# Reading a nanobody interface with a DUF6916 family protein

The target is a DUF6916 family protein from Spartinivicinus, possibly a single domain of it: MLATLTHQDFNKEINTPFIIKTNKSELILELAEVKVLRKAQGENQRDQFSLLFKGDAECFLPQQIYQLNHEIMGELSLFLVPVGRDHQSDHIQEGAYLYEAVFT

The starting binder is a nanobody (VHH): QVQLVESGGGLVQAGDSLRLACAASGITGSIKNVGWFRQAPGKEREYIARIYWLGGITYYADSVKGRYTISRDNAKNTAYLQMNSLKPEDTANYYCAARVLEPDSEYGVSSDYWGQGTQVTVSS

The predicted pose of the binder on its target:
């Protein structure tokens, strides 16, 4: 399932919400960017790409695998890596946390 | 040229309601979401609500949760903010911002557009 997804599948979903449900609440991760990292070099390989998600300014997600739910793409298990803060976000206390998921 | 225009602000009494509109024109891409922000004099801008076009998913800051409702009209490229039970602390300049996925992009280019703001003043 994840092995067959391409960056083109995600391009259509930029700025749409991916939801992580926790015991306490729902956390919205907005897909901000899809970036191609490396072009495929064989017939049975896909391009390598990354996704950048904008999260909440007050809720930090440590580096781990999360179950994300999306209206169109369904349920995805993604390894999210915190990569900094967004200076363009909602300014509640700290800038929104940014997370990267890499597809190889 | 893309333009966002807020309207519906004004002077009201505590306990009153107002409905703000954020109308987008000149859009050539797809609106993906609209956020509402406010800024009182001498304070930092506060993010208060967002609506995603996909699924109609909404977010509200704790300061307005239960009192404000965000909605949209896809045909008019317009988002609305219904503000009920207004308090003097809600006095601010209110801005909308739209995130738009631009057409004809090889990898999907998004753009942020901001309105000029509409003043809401709530007297006690």
């Amino acid at each position: 399932m994840l092995a067959t997804l391409t960056h083109q599948d995600f391009n259509k979903e930029i700025n749409t919400p991916f939801i992580i449900k926790t015991n306490k609440s729902e956390l919205i991760l907005e897909l901000a960017e899809v970036k191609v990292l490396r072009k495929a070099q064989g017939e049975n390989q896909r391009d390598q790409f990354s996704l950048l998600f904008k999260g909440d300014a007050e809720c930090f997600l440590p580096q781990q695998i999360y179950q994300l739910n999306h209206e169109i793409m369904g349920e995805l298990s993604l390894f999210l890596v915190p990569v900094g803060r967004d200076h363009q976000s909602d300014h509640i206390q700290e800038g929104a946390y940014l997370y990267e998921a890499v597809f190889t | 040229q893309v333009q966002l225009v807020e309207s519906g602000g004004g002077l009201v009494q505590a306990g009153d309601s107002l409905r703000l509109a954020c109308a987008a024109s000149g859009i050539t891409g797809s609106i993906k979401n609209v956020g509402w922000f406010r800024q009182a004099p001498g304070k930092e801008r506060e993010y208060i609500a967002r609506i995603y076009w996909l699924g109609g998913i909404t977010y509200y800051a704790d300061s307005v949760k239960g009192r404000y409702t965000i909605s949209r009209d896809n045909a008019k490229n317009t988002a609305y903010l219904q503000m009920n039970s207004l308090k003097p602390e809600d006095t601010a300049n209110y801005y909308c911002a739209a995130r738009v996925l631009e057409p004809d992009s090889e990898y999907g280019v998004s753009s942020d557009y901001w309105g000029q703001g509409t003043q809401v003043t709530v007297s006690s």

The site centers on target residues K12 to P17, together with I19, I28, E30 and the loop residues E71 and I72. The binder's CDR1 hydrogen-bonds to the target backbone, CDR2 lies over target P17, and CDR3 reaches target N15 and E30.

Numbering is sequential along each chain rather than by an antibody scheme. Each round edits the best binder so far, called the reference. All structures are modeled, so read every effect on binding as a prediction, not a measurement.

## Round 1: N33G+S110P

N33G+S110P is predicted to weaken binding greatly. Binder N33 in CDR1 hydrogen-bonds to target E30 and the N15 backbone, while S110 in CDR3 grazes target I14 and N15. The variant cannot be placed reliably. Glycine removes a bonding side chain and proline restricts the backbone, so either could be responsible.

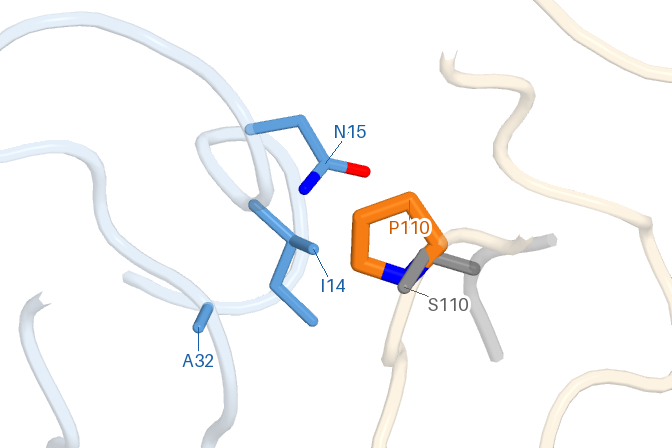
S110P overlaid on the reference pose near target I14, N15 and A32, with the old side chain gray, the new orange and target residues blue. In every panel, a dashed line is a polar contact in that particular model; the text counts only contacts that most of the models share.

## Round 2: I57P+G108A

With I57P+G108A, the nanobody is expected to be a much weaker binder. In the reference, I57 in CDR2 rests on target P17 and I19, and G108 in CDR3 brushes target N11 and I14. No dependable complex emerges for the variant. Proline may distort CDR2, or alanine may restrict CDR3.

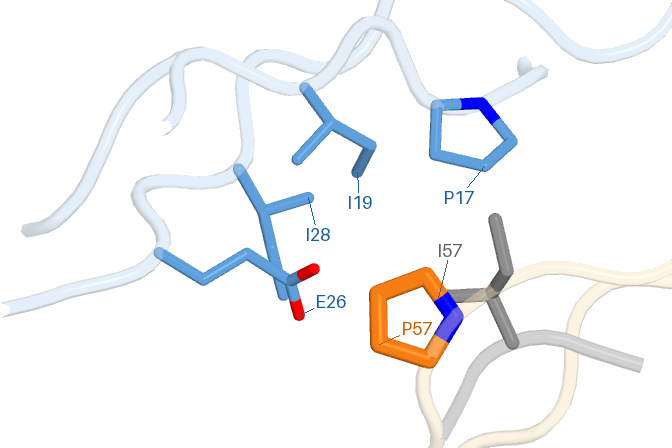
I57P beside target P17, I19 and I28.

## Round 3: R99A+S110D

R99A+S110D is predicted to weaken binding sharply. Binder R99 in CDR3 lies against target N15 and forms a salt bridge with target E30. Alanine cannot make that bridge, and S110D adds negative charge near target I14 and N15. Both plausibly hurt, but the variant's position is too uncertain to reveal new contacts.

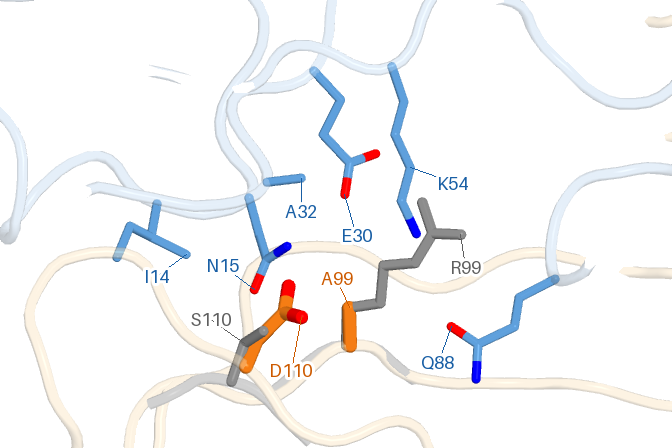
R99A+S110D overlaid on the reference pose near target I14, N15, E30 and K54.

## Round 4: E102D+S105D

A far weaker binder is expected from E102D+S105D. Neither CDR3 position touches the target consistently, before or after. Binder L101 loses target K12, while I57 gains target I28 and Y59 hydrogen-bonds to target Q93. These shifts do not explain so large a loss.

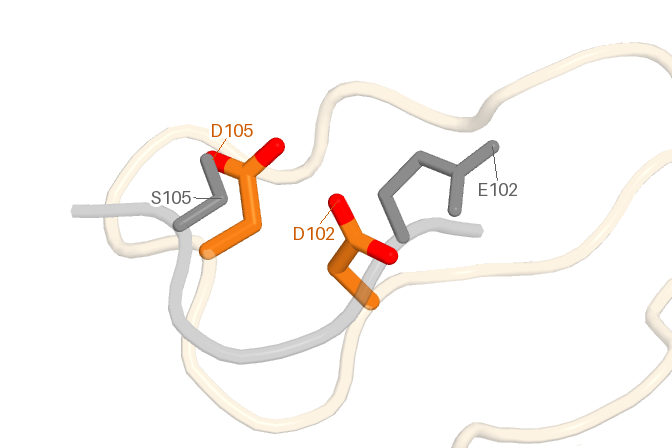
E102D+S105D, with no target residue close enough to draw.

## Round 5: I57V+S111E

I57V+S111E leaves predicted binding about the same, and the reference stands. The shorter valine keeps target P17 and trades target I19 for I28, while binder position 111 still has no steady partner. Binder Y107 gains target N11, but K32 and L101 lose their contacts with target K12. Gains and losses may cancel.

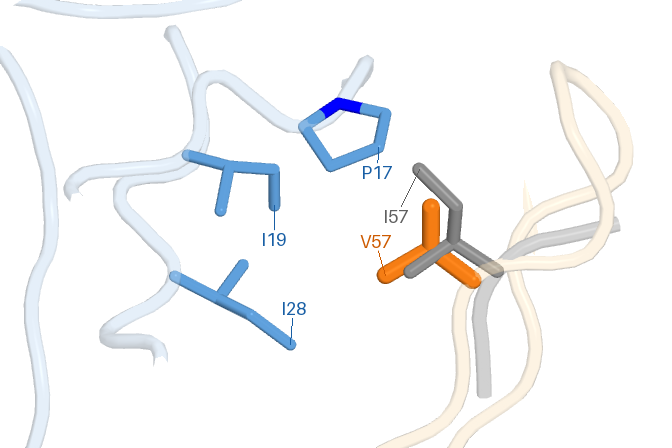
I57V beside target P17, I19 and I28.

## Round 6: G55E+G108R

G55E+G108R is predicted to weaken binding severely. Both glycines touch the target only lightly. The new E55 presses against target P17 and E71 and sits near target E13, while R108 meets target N11, I14 and V34. Binder R50 gains a salt bridge to target E30, but L54 loses target T16. Repulsion between acids and disturbed CDR2 packing may outweigh the added contacts.

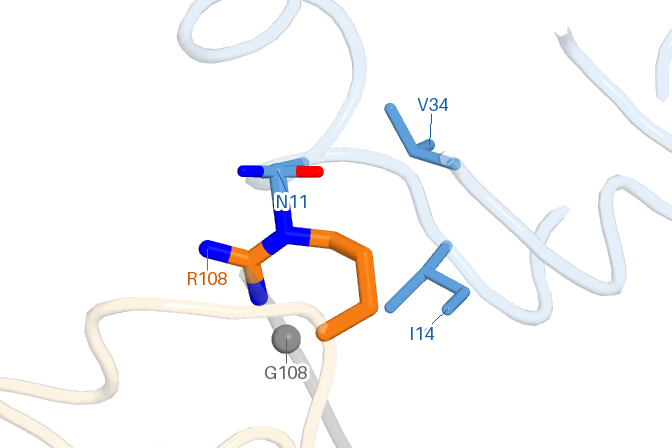
G108R beside target N11, I14 and V34.

## Round 7: K32R+D112E

K32R+D112E is predicted to strengthen binding, and both edits enter the reference. Like lysine, binder R32 contacts target N15 and hydrogen-bonds to the target K12 backbone, but it adds a bond to the target I14 backbone. Arginine's branched end can donate to several carbonyls at once. Binder position 112, previously out of contact, now meets the like-charged target D90. R32 looks the likelier contributor, though neither edit is tested alone.

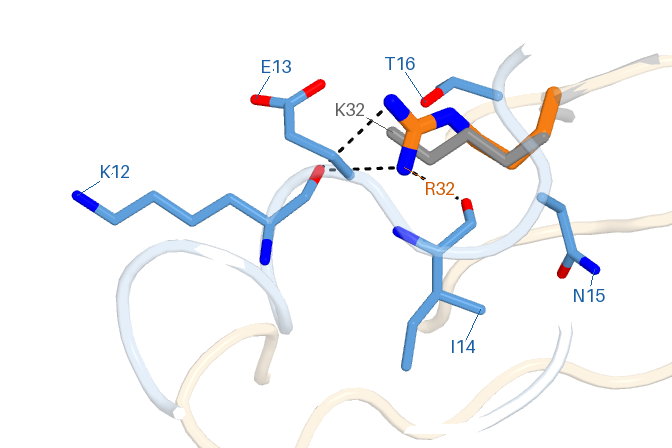
K32R beside target K12, E13, I14 and N15.

## Round 8: N33D+L54F

The N33D+L54F variant is expected to be a much weaker binder. D33 loses asparagine's hydrogen bond to the target N15 backbone and puts an acid near target E30. Binder L54 nestles against target T16, E71 and I72, whereas F54 only skims target P17 and E71. Charge and shape may both be mismatched.

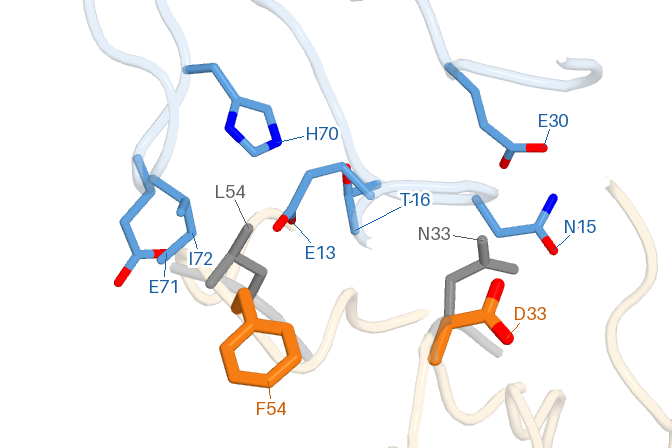
N33D+L54F among target N15, T16, E30, E71 and I72.

## Round 9: R99Y+G108K

R99Y+G108K is predicted to weaken binding. Tyrosine keeps the contact with target N15 but cannot replace arginine's salt bridge, which in this reference goes to target D90. Binder K108 merely grazes target N11, and E106 loses its backbone hydrogen bond to that residue. Either lost polar interaction could matter.

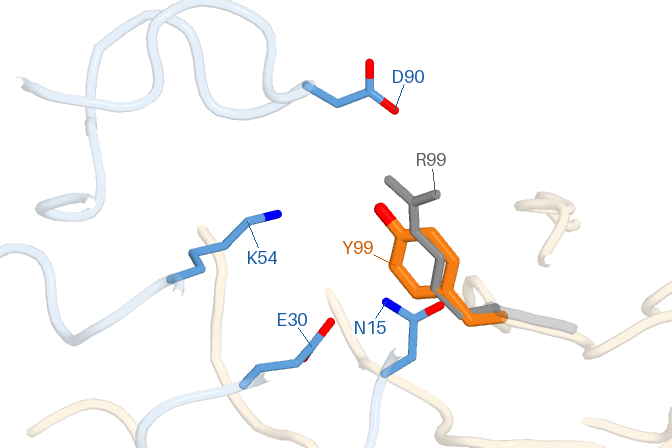
R99Y near target N15, E30, K54 and D90.

## Round 10: G55A+E106K

G55A+E106K is expected to give a far weaker binder. Position 106 keeps its backbone hydrogen bond to target N11, and A55 gains one to target E71 where glycine has no steady contact. Yet binder L54 loses target T16, as in round 6. Even a methyl group at position 55 may displace its neighbor, although the charge reversal could also contribute.

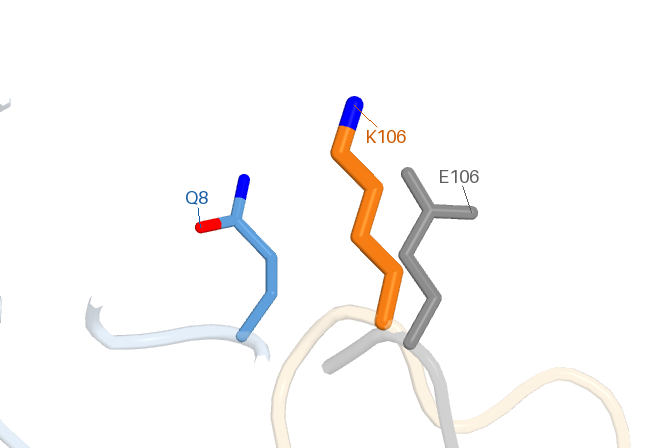
E106K near target Q8.

## Round 11: I57V+Y107H

With I57V+Y107H, the nanobody is expected to be a stronger binder, and it becomes the reference. Valine retains target P17 and I28 while releasing I19. Histidine, like tyrosine, only brushes target N11. The contacts do not explain the gain. I57V also appears in the neutral round 5, so its partner edit or the changed background may matter.

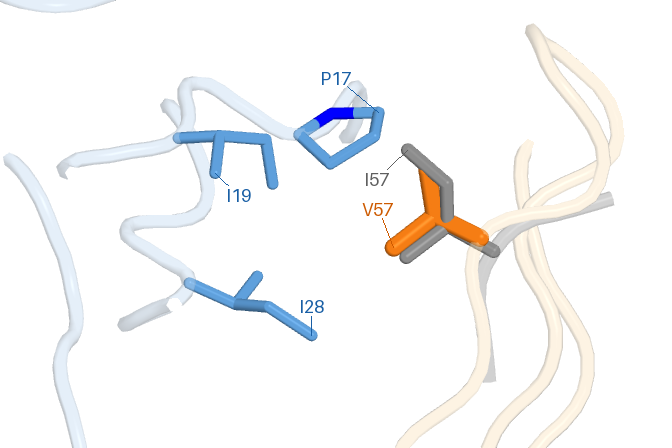
I57V with target P17, I19 and I28.

## Round 12: L54Y+E106Y

L54Y+E106Y is predicted to weaken binding greatly. Binder Y106 keeps the backbone bond to target N11 and adds contact with target Q8. Y54, however, exchanges leucine's packing against target T16, E71 and I72 for a glancing touch on E71. As in round 8, an aromatic ring seems ill suited here.

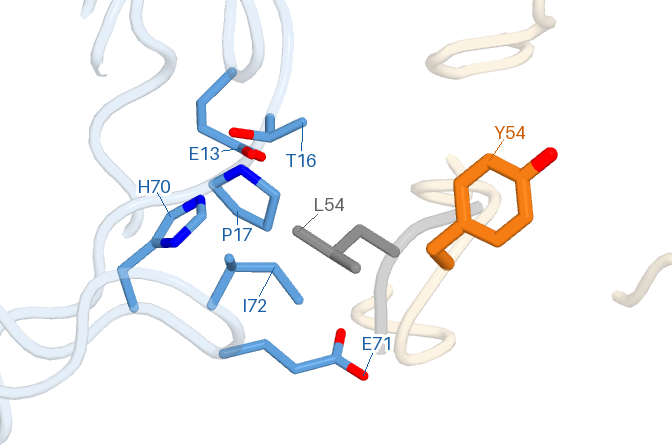
L54Y near target T16, P17, E71 and I72.

## Round 13: H107T+E112K

Predicted binding is essentially unchanged by H107T+E112K, so neither edit is kept. Threonine grazes target N11 as histidine does. Binder E112 has no steady partner in this reference, and lysine only just reaches target H91. Framework Y47 gains target I92 and Q93 without evident benefit. Both edited positions appear peripheral.

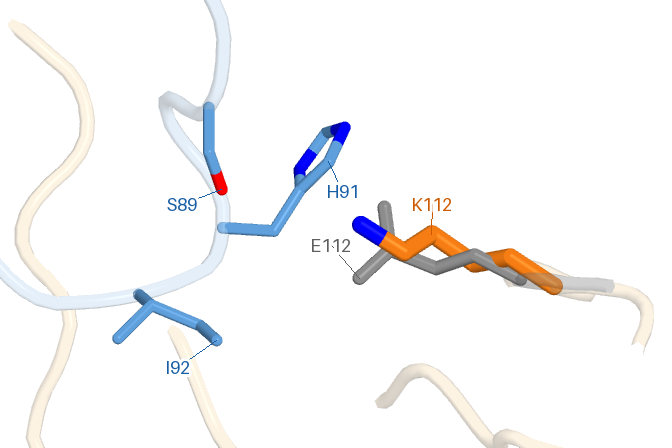
E112K near target S89, H91 and I92.

## Round 14: Y52W+V57E

A weaker binder is expected from Y52W+V57E. Tryptophan preserves tyrosine's packing against target T16, P17, I28 and E30, and the hydrogen bond to E30, but loses target N15. Binder E57 keeps target P17, trades target I28 for I19 and approaches the acidic target E26. A charge on this nonpolar patch, beside another acid, is plausibly costly.

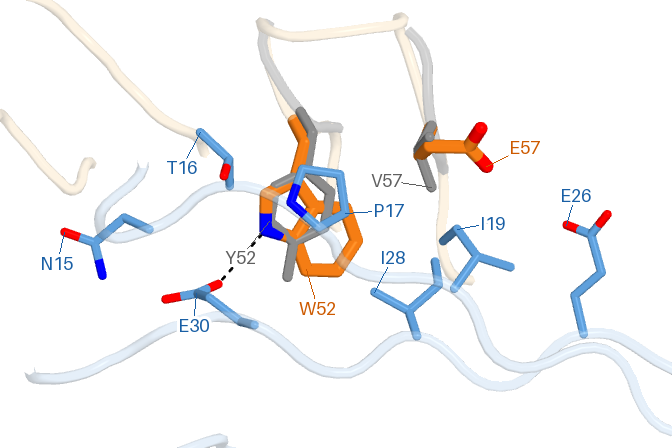
Y52W+V57E among target N15, P17, I19, E26, I28 and E30.

## Round 15: R32V+S110L

R32V+S110L is predicted to weaken binding severely. In the reference, R32 bonds to the target K12 backbone and forms a salt bridge with target E13, while S110 hydrogen-bonds to target N15. Nonpolar side chains can do none of this, which may be why the variant has no reliable placement.

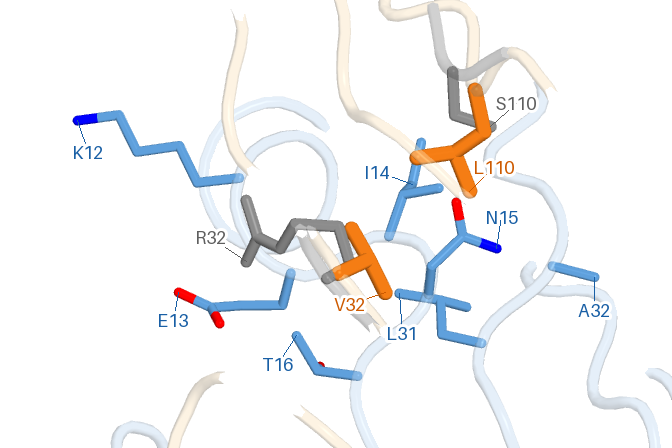
R32V+S110L overlaid on the reference pose near target K12, E13 and N15.

## Round 16: L54I+G55A

The L54I+G55A variant is expected to be a much weaker binder. Isoleucine loses leucine's contacts with target T16 and I72 and scarcely reaches target E71. Binder A55 brushes target E71, as glycine does, and also target P17. Isoleucine branches closer to the backbone, so shape may be the problem, but the neighboring alanine could equally be responsible.

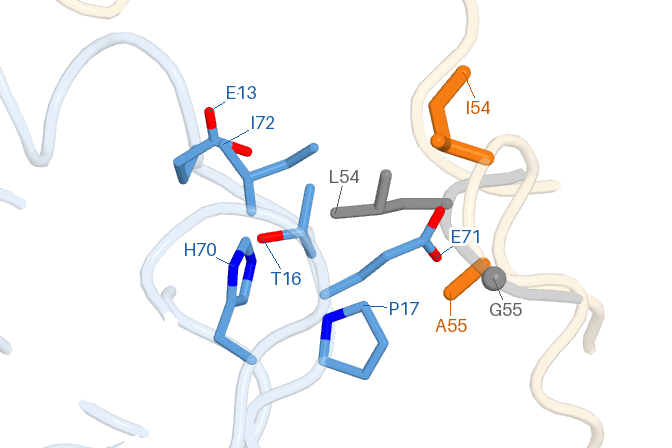
L54I+G55A near target T16, P17, E71 and I72.

## What this target wants from a binder

The best design comes from round 11. It carries K32R+I57V+Y107H+D112E and is expected to be a stronger binder than the start.

Its sequence is: QVQLVESGGGLVQAGDSLRLACAASGITGSIRNVGWFRQAPGKEREYIARIYWLGGVTYYADSVKGRYTISRDNAKNTAYLQMNSLKPEDTANYYCAARVLEPDSEHGVSSEYWGQGTQVTVSS

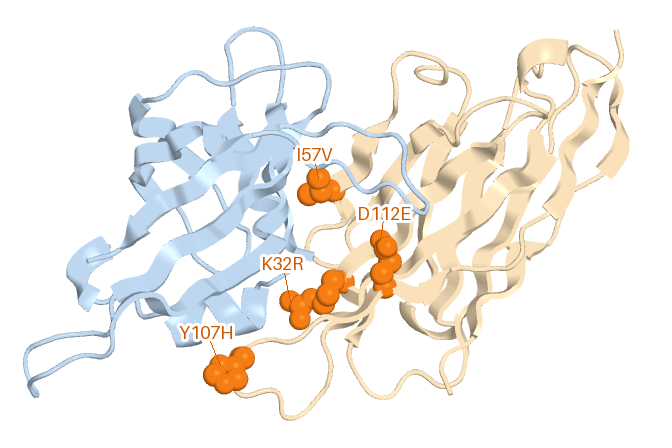
The final complex, with the target pale blue, the binder pale orange and side chains that differ from the start as orange spheres.

The predictions favor hydrogen-bond donors facing the target backbone from K12 to N15, supplied by binder R32 and N33. Target E30 is met by binder N33, Y52 and the positive R99. Binder S110 bonds to target N15, and the backbone of E106 to target N11.

In CDR2, they favor closely fitted shapes: tyrosine at 52, leucine at 54 against target T16, E71 and I72, glycine at 55, and a modest aliphatic residue at 57 over target P17 and I28.

Because the edits come in pairs, these individual preferences are inferences. The predictions argue against replacing binder L54 or G55, stripping polar side chains from positions 32, 33 and 99, putting proline at 57 or 110, and placing acids near target E13, E26 or E30.